Designing a minibinder against a Hymenobacter nucleotide kinase

The starting design is a 77-residue minibinder that sets its strands and a helix against a nucleotide kinase from Hymenobacter.

Target sequence: MVIHLLSGPIRSGKTTRLRRWAAGRPDVAGLLMPTDAHGRRYFLDMATGLQWPASARPGQWPVVSIGRFQFAPAAFGWANAALSGAAEAPPAWLVVDEIGPLELRGAGLAPALRQLLEAETRPQHLVLVVRAALVEQVMQHFGLARWPVVPFREQR

Starting design: MNKEVEINLNENKSVKYKFTSKPSPNPSDPDSPPYVLIETTITRGDGSVTKSKSRIPEEYGDEFFDWYREQKEKIER

Here is the predicted structure of the unmutated complex.
Amino acid sequence: MVIHLLSGPIRSGKTTRLRRWAAGRPDVAGLLMPTDAHGRRYFLDMATGLQWPASARPGQWPVVSIGRFQFAPAAFGWANAALSGAAEAPPAWLVVDEIGPLELRGAGLAPALRQLLEAETRPQHLVLVVRAALVEQVMQHFGLARWPVVPFREQR
Amino acid sequence: MNKEVEINLNENKSVKYKFTSKPSPNPSDPDSPPYVLIETTITRGDGSVTKSKSRIPEEYGDEFFDWYREQKEKIER
């Protein structure tokens, strides 16, 4: 397995790059977290195109808070289920968008990511979206140095 | 629960989700609660099939199933 890190500043268009790169590719699966026209975040299952609202709705309770963002708790349940399903029958390319502070606490997408990394069968390529400031912590926390780690490039 | 939903994503791909309630794998272990098994089958126009399984907390079962049913209605209308 080769790990491809996609890192960069907030709002650097990482999710848009991944969607464009994956378009028309039958060998790509995984989970994206795009933003809609109203600034609300949602999870997108790349294998099916199905979506789940990630941002908490106004007045929704309880919520999961990451900085200023408020997320619906069930959304991470759904996201982990979708990602675990993709990892069960690994594609050539598996995408995980995004690994951040919540995952460093063992929550968010961490359960599905750990299951993937400990599985007997893994994708040939794992694309991880990680904020630049967290790359070292994410690499240590998940033990990613066990595999070759390279920068993500669309030409591959 | 024991329910399924099939979504015709387009002319060349469909997905079926089968939700089955499962008892705790180890009732004496609080880290092994009852769960819902989701069996996912993706069928493509060339006849190829991808099957996978995932587990969700039992309390999310109805919400997730209703969500897939809503997506089916939106996509297939």
């Amino acid at each position: 397995m080769v790990i491809h890190l996609l890192s960069g500043p907030i709002r650097s268009g990482k999710t848009t790059r991944l969607r464009r790169w994956a378009a028309g590719r039958p060998d790509v699966a995984g989970l994206l977290m795009p933003t809609d026209a109203h600034g609300r975040r949602y999870f997108l299952d790349m294998a099916t195109g199905l979506q789940w609202p990630a941002s908490a709705r106004p007045g929704q309770w309880p919520v999961v808070s990451i900085g200023r963002f408020q997320f619906a708790p069930a959304a991470f349940g759904w996201a982990n289920a979708a990602l675990s399903g993709a990892a069960e029958a690994p594609p050539a390319w598996l995408v995980v968008d995004e690994i951040g502070p919540l995952e460093l606490r063992g929550a968010g997408l961490a359960p599905a990511l750990r299951q993937l990394l400990e599985a007997e069968t893994r994708p040939q390529h794992l694309v991880l979206v990680v904020r630049a400031a967290l790359v070292e912590q994410v690499m240590q926390h998940f033990g990613l140095a066990r595999w070759p780690v390279v920068p993500f490039r669309e030409q591959r | 629960m024991n329910k399924e939903v099939e979504i015709n994503l387009n002319e060349n791909k469909s997905v079926k989700y089968k939700f089955t309630s499962k008892p705790s794998p180890n009732p004496s272990d609080p880290d092994s609660p009852p769960y819902v098994l989701i069996e996912t089958t993706i069928t493509r126009g060339d006849g190829s099939v991808t099957k996978s399984k995932s587990r969700i907390p039992e309390e999310y079962g109805d919400e997730f199933f209703d969500w897939y049913r809503e997506q089916k209605e939106k996509i297939e209308r």

The binder's helix presents Y60, E63, F64, W67, Y68 and Q71 to a largely nonpolar patch, which includes target strand residues L50 and W52 and target helix residues A74, G77 and W78. The binder's first two strands cover target A47, T48 and L50, while its fourth runs past target A81, G85 and E88.

No experiment stands behind these structures or outcomes; all are computed predictions. Every mutation is in the binder, and each mutant is made from the running best, initially the starting design.

1. Problem: Binder L9, on the first strand, rests against target T48 and L50, and I56, on the fourth, grazes target G77 and A81. In the helix, W67 contacts target Q51, W52 and P53 and hydrogen-bonds to the Q51 backbone. Does the binder bind better with L9N, I56K and W67L? Solution: No, it is predicted to bind worse. The mutant has no reliable placement on the target. Loss of nonpolar surface and of the hydrogen-bonding ring may both contribute.

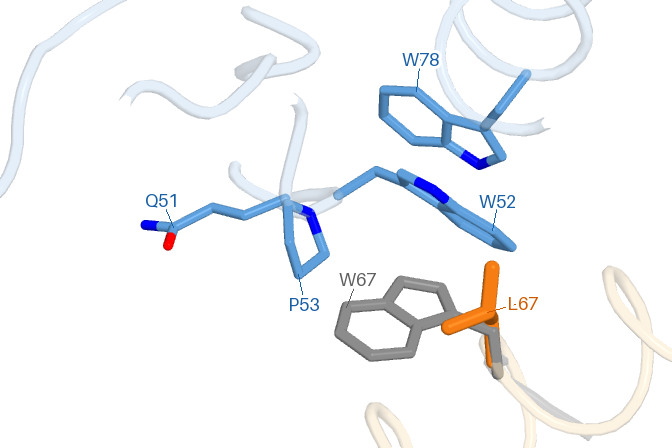
W67L overlaid on the earlier pose near target Q51, W52, P53 and W78, with the old side chain gray, the new one orange and target residues blue. Each close-up shows one of several predicted models, with close polar atoms joined by dashes; the discussion ignores those that don't recur across predictions.

2. Problem: Binder Y17, on the second strand, touches target L50. S54, on the fourth, hydrogen-bonds to the backbone of target A81, and F64 lies against target W52, A74, G77 and W78. Which binds more strongly, the mutant with Y17L, S54D and F64A or the running best? Solution: The running best is predicted to be stronger. The mutant's position is uncertain. Alanine may leave a hollow, and aspartate cannot donate a hydrogen bond as serine can, but these effects are not separated.

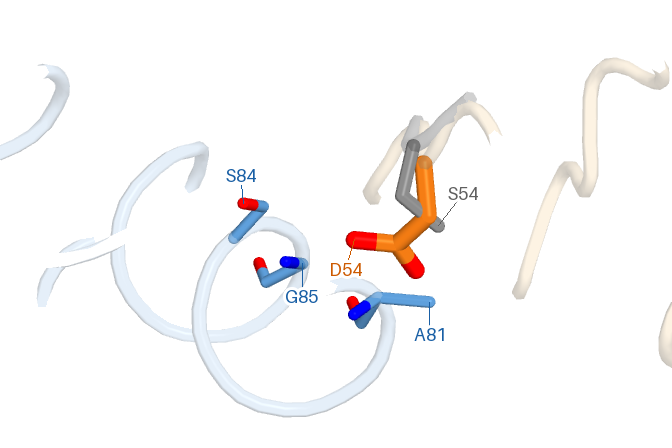
S54D overlaid on the earlier pose beside target A81, S84 and G85.

3. Problem: Binder F64 points from the helix toward target W52, A74, G77 and W78. What would you expect F64I to do to binding? Solution: Probably strengthen it greatly, and this mutant becomes the running best. I64 contacts target W52, A74 and W78. Binder E63 shifts from target W52 to A74, while binder W67 gains target W78 but gives up P53 and the hydrogen bond to Q51. The smaller, branched side chain may fit beside the tryptophans better and let the helix resettle.

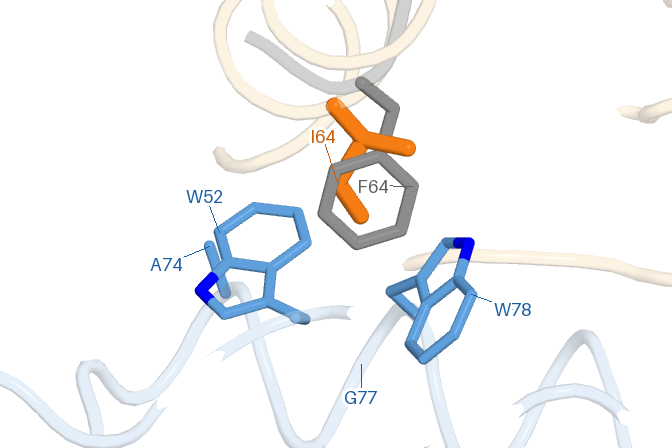
F64I among target W52, A74, G77 and W78.

4. Problem: Binder I42, on the third strand, skims target A47 and T48. On the fourth, R55 and I56 lightly touch target A81, with I56 also near target G77. Do I42V, R55E and I56K improve binding? Solution: No, predicted binding is far worse, and no dependable complex emerges. Such faint contacts explain little, though the altered charges might disturb the sheet or its approach to the target.

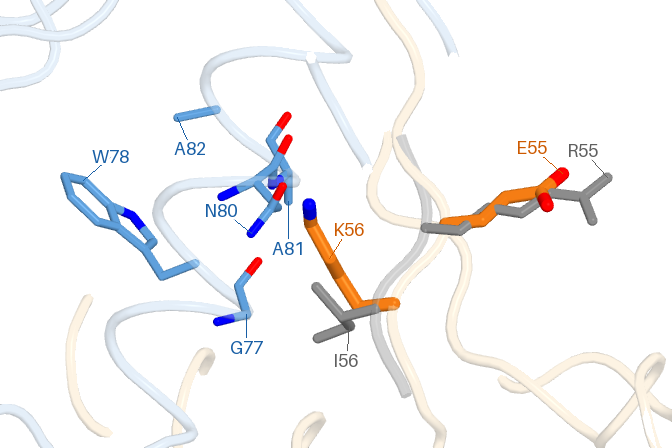
I56K and R55E overlaid on the earlier pose near target G77, W78 and A81.

5. Problem: Binder R55 grazes target A81, Y60 rests on target P73 and A74, and W67 meets target Q51, W52 and W78. How does the mutant with R55Q, Y60F and W67Y rank against the running best? Solution: It is predicted to bind more strongly, and all three mutations carry forward. Q55 stays marginal, F60 adds target G77, and Y67 keeps the tryptophan's partners while hydrogen-bonding to the backbone of target Q51. Either ring change could help, but neither is tested alone.

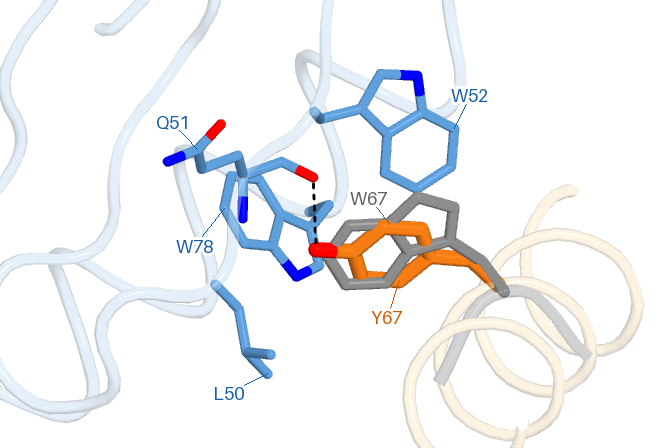
W67Y beside target L50, Q51, W52 and W78.

6. Problem: Binder F60 covers target P73, A74 and G77. Y67 contacts target Q51, W52 and W78, hydrogen-bonding to Q51, and binder Y68 contacts target L50 and W78, hydrogen-bonding to the latter. What should F60Y, Y67F and Y68R do to binding? Solution: Probably weaken it sharply. The new contacts cannot be trusted. Phenylalanine lacks a hydrogen-bonding hydroxyl and arginine brings charge to a nonpolar patch, so either may be costly.

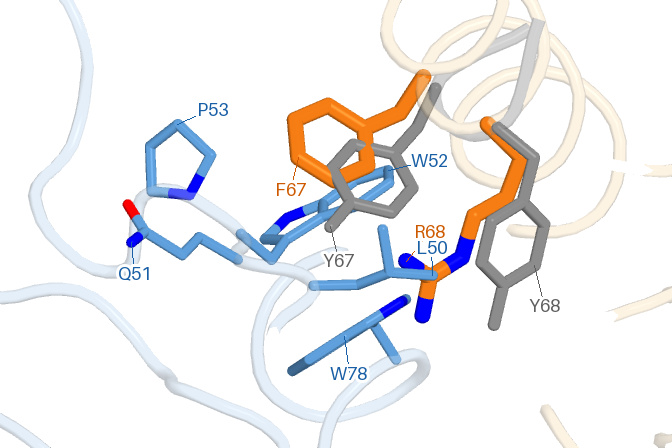
Y67F and Y68R near target L50, Q51, W52 and W78.

7. Problem: Binder E63, in the helix, leans on target A74. Does the binder bind better with E63V? Solution: No, it is predicted to bind far worse. V63 only brushes target W52 and A74, and binder I64 loses target G77, although binder Y67 gains a hydrogen bond to the backbone of target W52. Valine is shorter and less suited to helices, so it may shift this segment; the contacts alone hardly explain so large a drop.

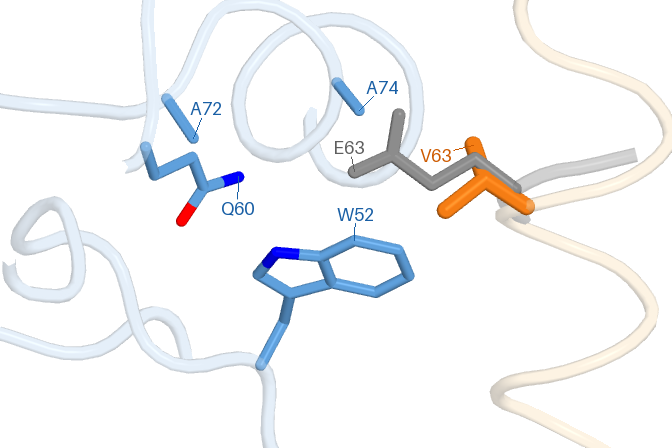
E63V near target W52, Q60, A72 and A74.

8. Problem: Binder I42 lies at the fringe of target A47 and T48, and I56 at that of target G77 and A81. I64 nestles among target W52, A74, G77 and W78. Which binds more strongly, the mutant with I42T, I56N and I64W or the running best? Solution: The running best, by a wide computed margin. No convincing arrangement is found for the mutant. Tryptophan may be too bulky here, and the polar replacements may loosen the binder's own packing.

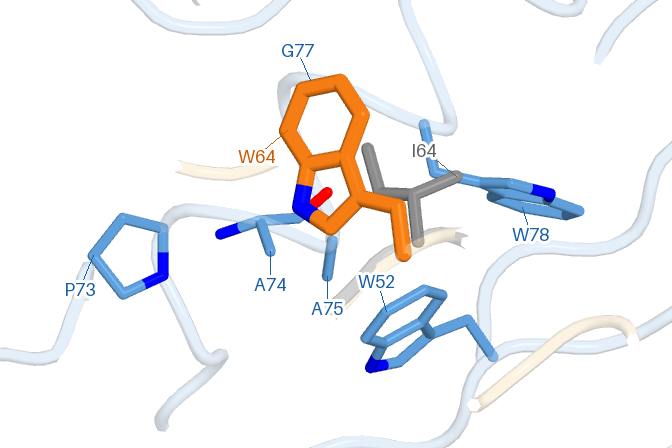
I64W overlaid on the earlier pose among target W52, A74, G77 and W78.

9. Problem: Binder I7, on the first strand, now only just reaches target L50. What, if anything, would I7L do to binding? Solution: Probably nothing, so I7 stays. Leucine sits more fully against target L50, but that residue already has other binder partners, which may leave little to gain.

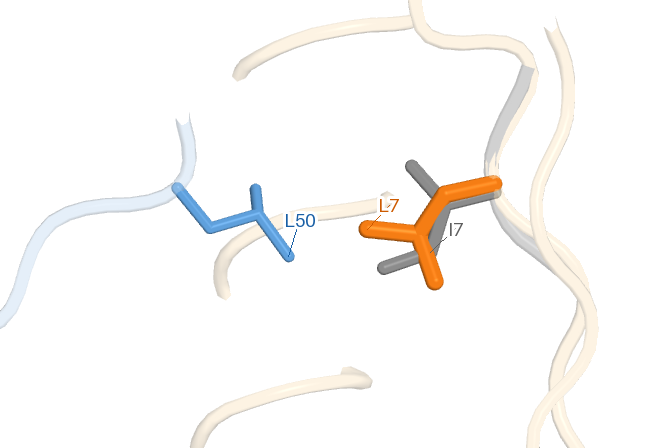
I7L beside target L50.

10. Problem: Binder V15, on the second strand, contacts target T48, I42 skims target A47 and T48, and F60 covers target P73, A74 and G77. Is binding better with V15Y, I42V and F60I? Solution: No, the prediction is far worse. The mutant cannot be placed with confidence. Tyrosine may crowd the target loop, or isoleucine may cover the target helix less well than a flat ring.

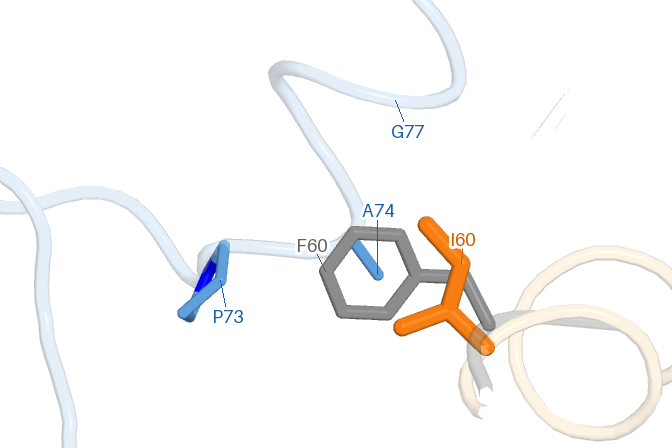
F60I overlaid on the earlier pose against target P73, A74 and G77.

11. Problem: Binder I64 sits against target W52, A74, G77 and W78. Which binds more strongly, I64E or the running best? Solution: The running best is predicted to be far stronger. This single mutation leaves no credible binding arrangement, probably because glutamate would have to shed water in a nonpolar site with no opposite charge to compensate.

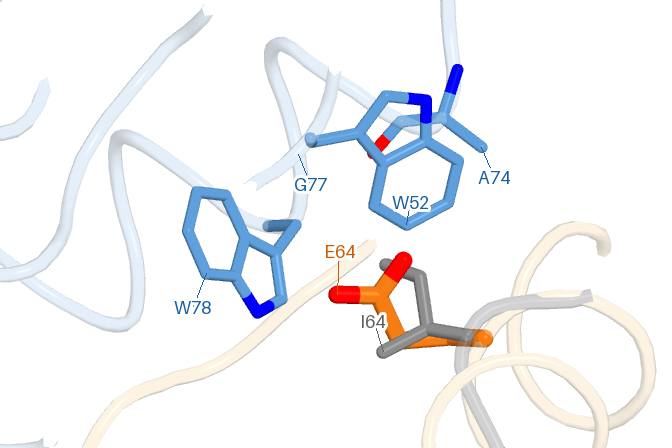
I64E overlaid on the earlier pose among target W52, A74, G77 and W78.

12. Problem: Binder K51, on the fourth strand, makes glancing contact with target A89. What would you expect from K51V? Solution: Probably no change in binding, and K51 is retained. Valine merely brushes target E88 and A89, suggesting that this position is too peripheral to matter much.

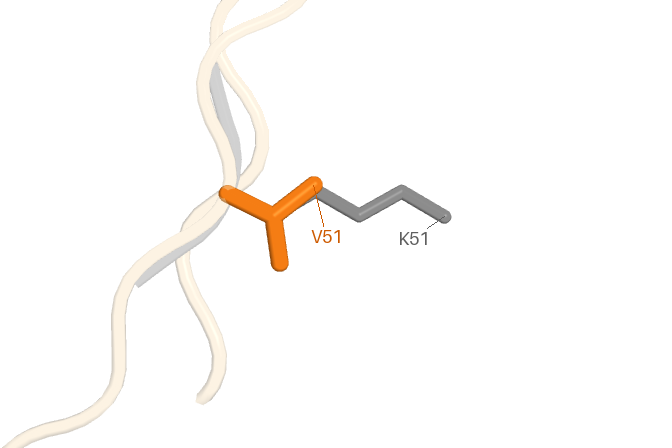
K51V, with no target residue close enough to be drawn.

13. Problem: Binder Y17 and Q71 both touch target L50, while F60 lies over target P73, A74 and G77. Does the binder bind better with Y17Q, F60L and Q71S? Solution: No, computed binding is far worse, with the mutant's placement unresolved. Removing both rings and shortening Q71 plausibly thins the packing at both ends of the patch, though no one mutation can be blamed.

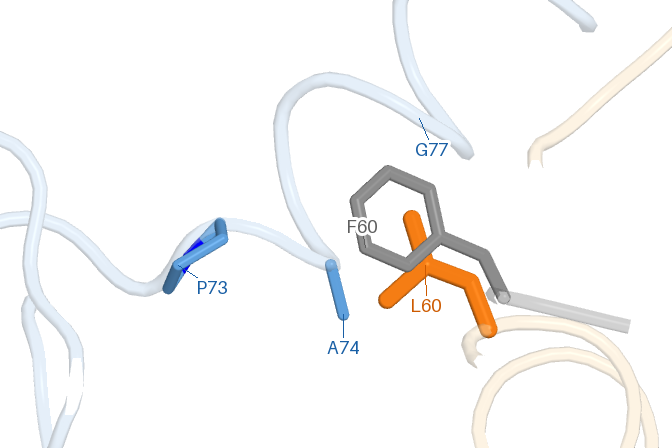
F60L beside target P73, A74 and G77.

14. Problem: Binder I42 lightly touches the target loop at A47 and T48. Which binds more strongly, I42L or the running best? Solution: Neither; they look equivalent in the prediction, and I42 remains. Leucine grazes only target A47. Exchanging similar nonpolar side chains at the rim seems to cost little.

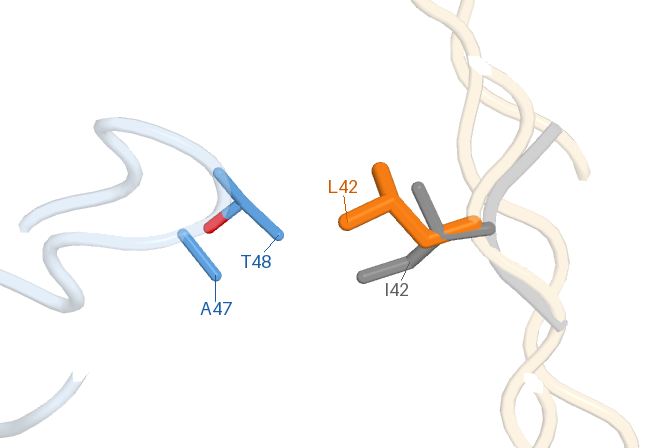
I42L near target A47 and T48.

15. Problem: Binder I64 occupies the site lined by target W52, A74, G77 and W78. What should I64D do to binding? Solution: Probably weaken it severely. No trustworthy complex results. Like glutamate, aspartate would put charge against nonpolar groups, which likely explains their shared outcome.

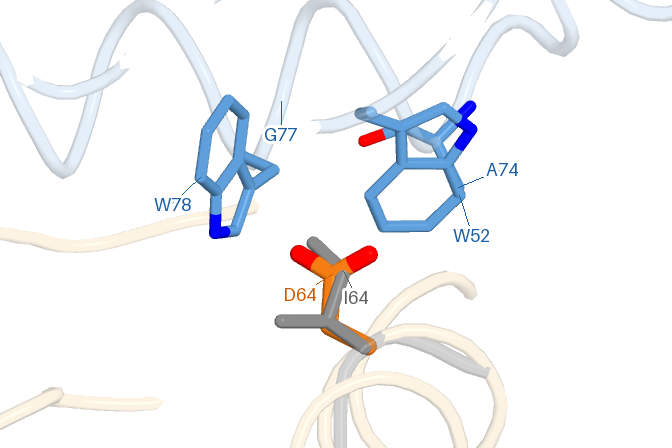
I64D overlaid on the earlier pose among target W52, A74, G77 and W78.

16. Problem: Binder L9 contacts target T48 and L50, and Q71 also meets target L50. On the fourth strand, the backbone of K53 hydrogen-bonds to target E88. Is binding better with L9V, K53S and Q71I? Solution: No, it is predicted to be far worse. S53 keeps the backbone bond and adds a side-chain bond to target E88, but V9 and I71 scarcely reach the target. Binder I42 gains target T48, and binder Y67 trades target W78 for P53. Poorer packing around target L50 and W78 may outweigh the added hydrogen bond.

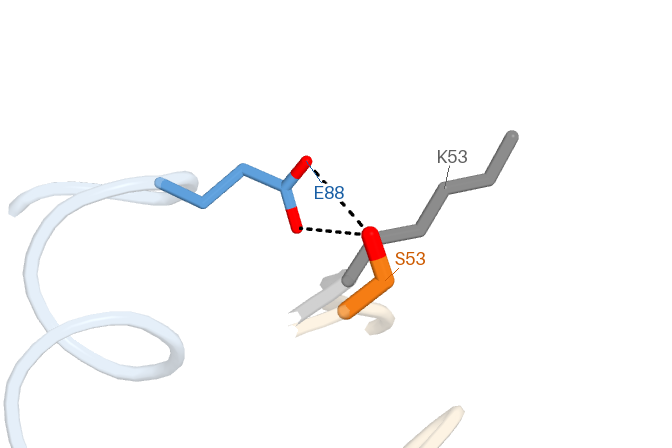
K53S beside target E88.

The best design overall is mutant 5, carrying R55Q, Y60F, F64I and W67Y. It is predicted to bind far better than the start, and its interface is modelled with confidence.

Final design: MNKEVEINLNENKSVKYKFTSKPSPNPSDPDSPPYVLIETTITRGDGSVTKSKSQIPEEFGDEIFDYYREQKEKIER

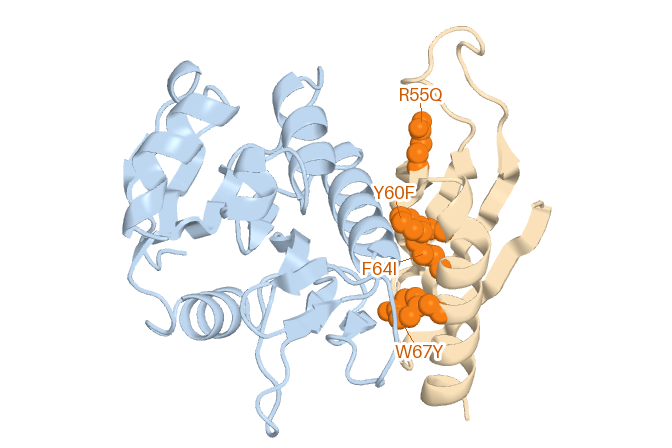
The final complex, with the target pale blue, the binder pale orange and the side chains that differ from the start as orange spheres.

The predictions favor a binder helix that fits closely over the nonpolar patch around target W52 and W78. The clearest preference is at binder position 64, where compact, hydrophobic isoleucine far outperforms phenylalanine and both acidic residues. Beside it, E63 is strongly preferred to valine. With less certainty, since they change only in groups, the favored binder rings are F60 over target P73, A74 and G77, Y67 hydrogen-bonding to the backbone of target Q51, and Y68 hydrogen-bonding to target W78.

Around this core, the favored design keeps L9, Y17 and Q71, whose side chains are long enough to reach target L50, and small, nonpolar V15 against target T48. Binder K13 and S54 hydrogen-bond to the target backbone at A47 and A81, and the backbone of binder K53 bonds to target E88. The mutations tried alone at binder positions 7, 42 and 51 bring no predicted gain. The predictions argue against negative charge or large rings at position 64, and against giving up nonpolar packing for a hydrogen bond at the edge.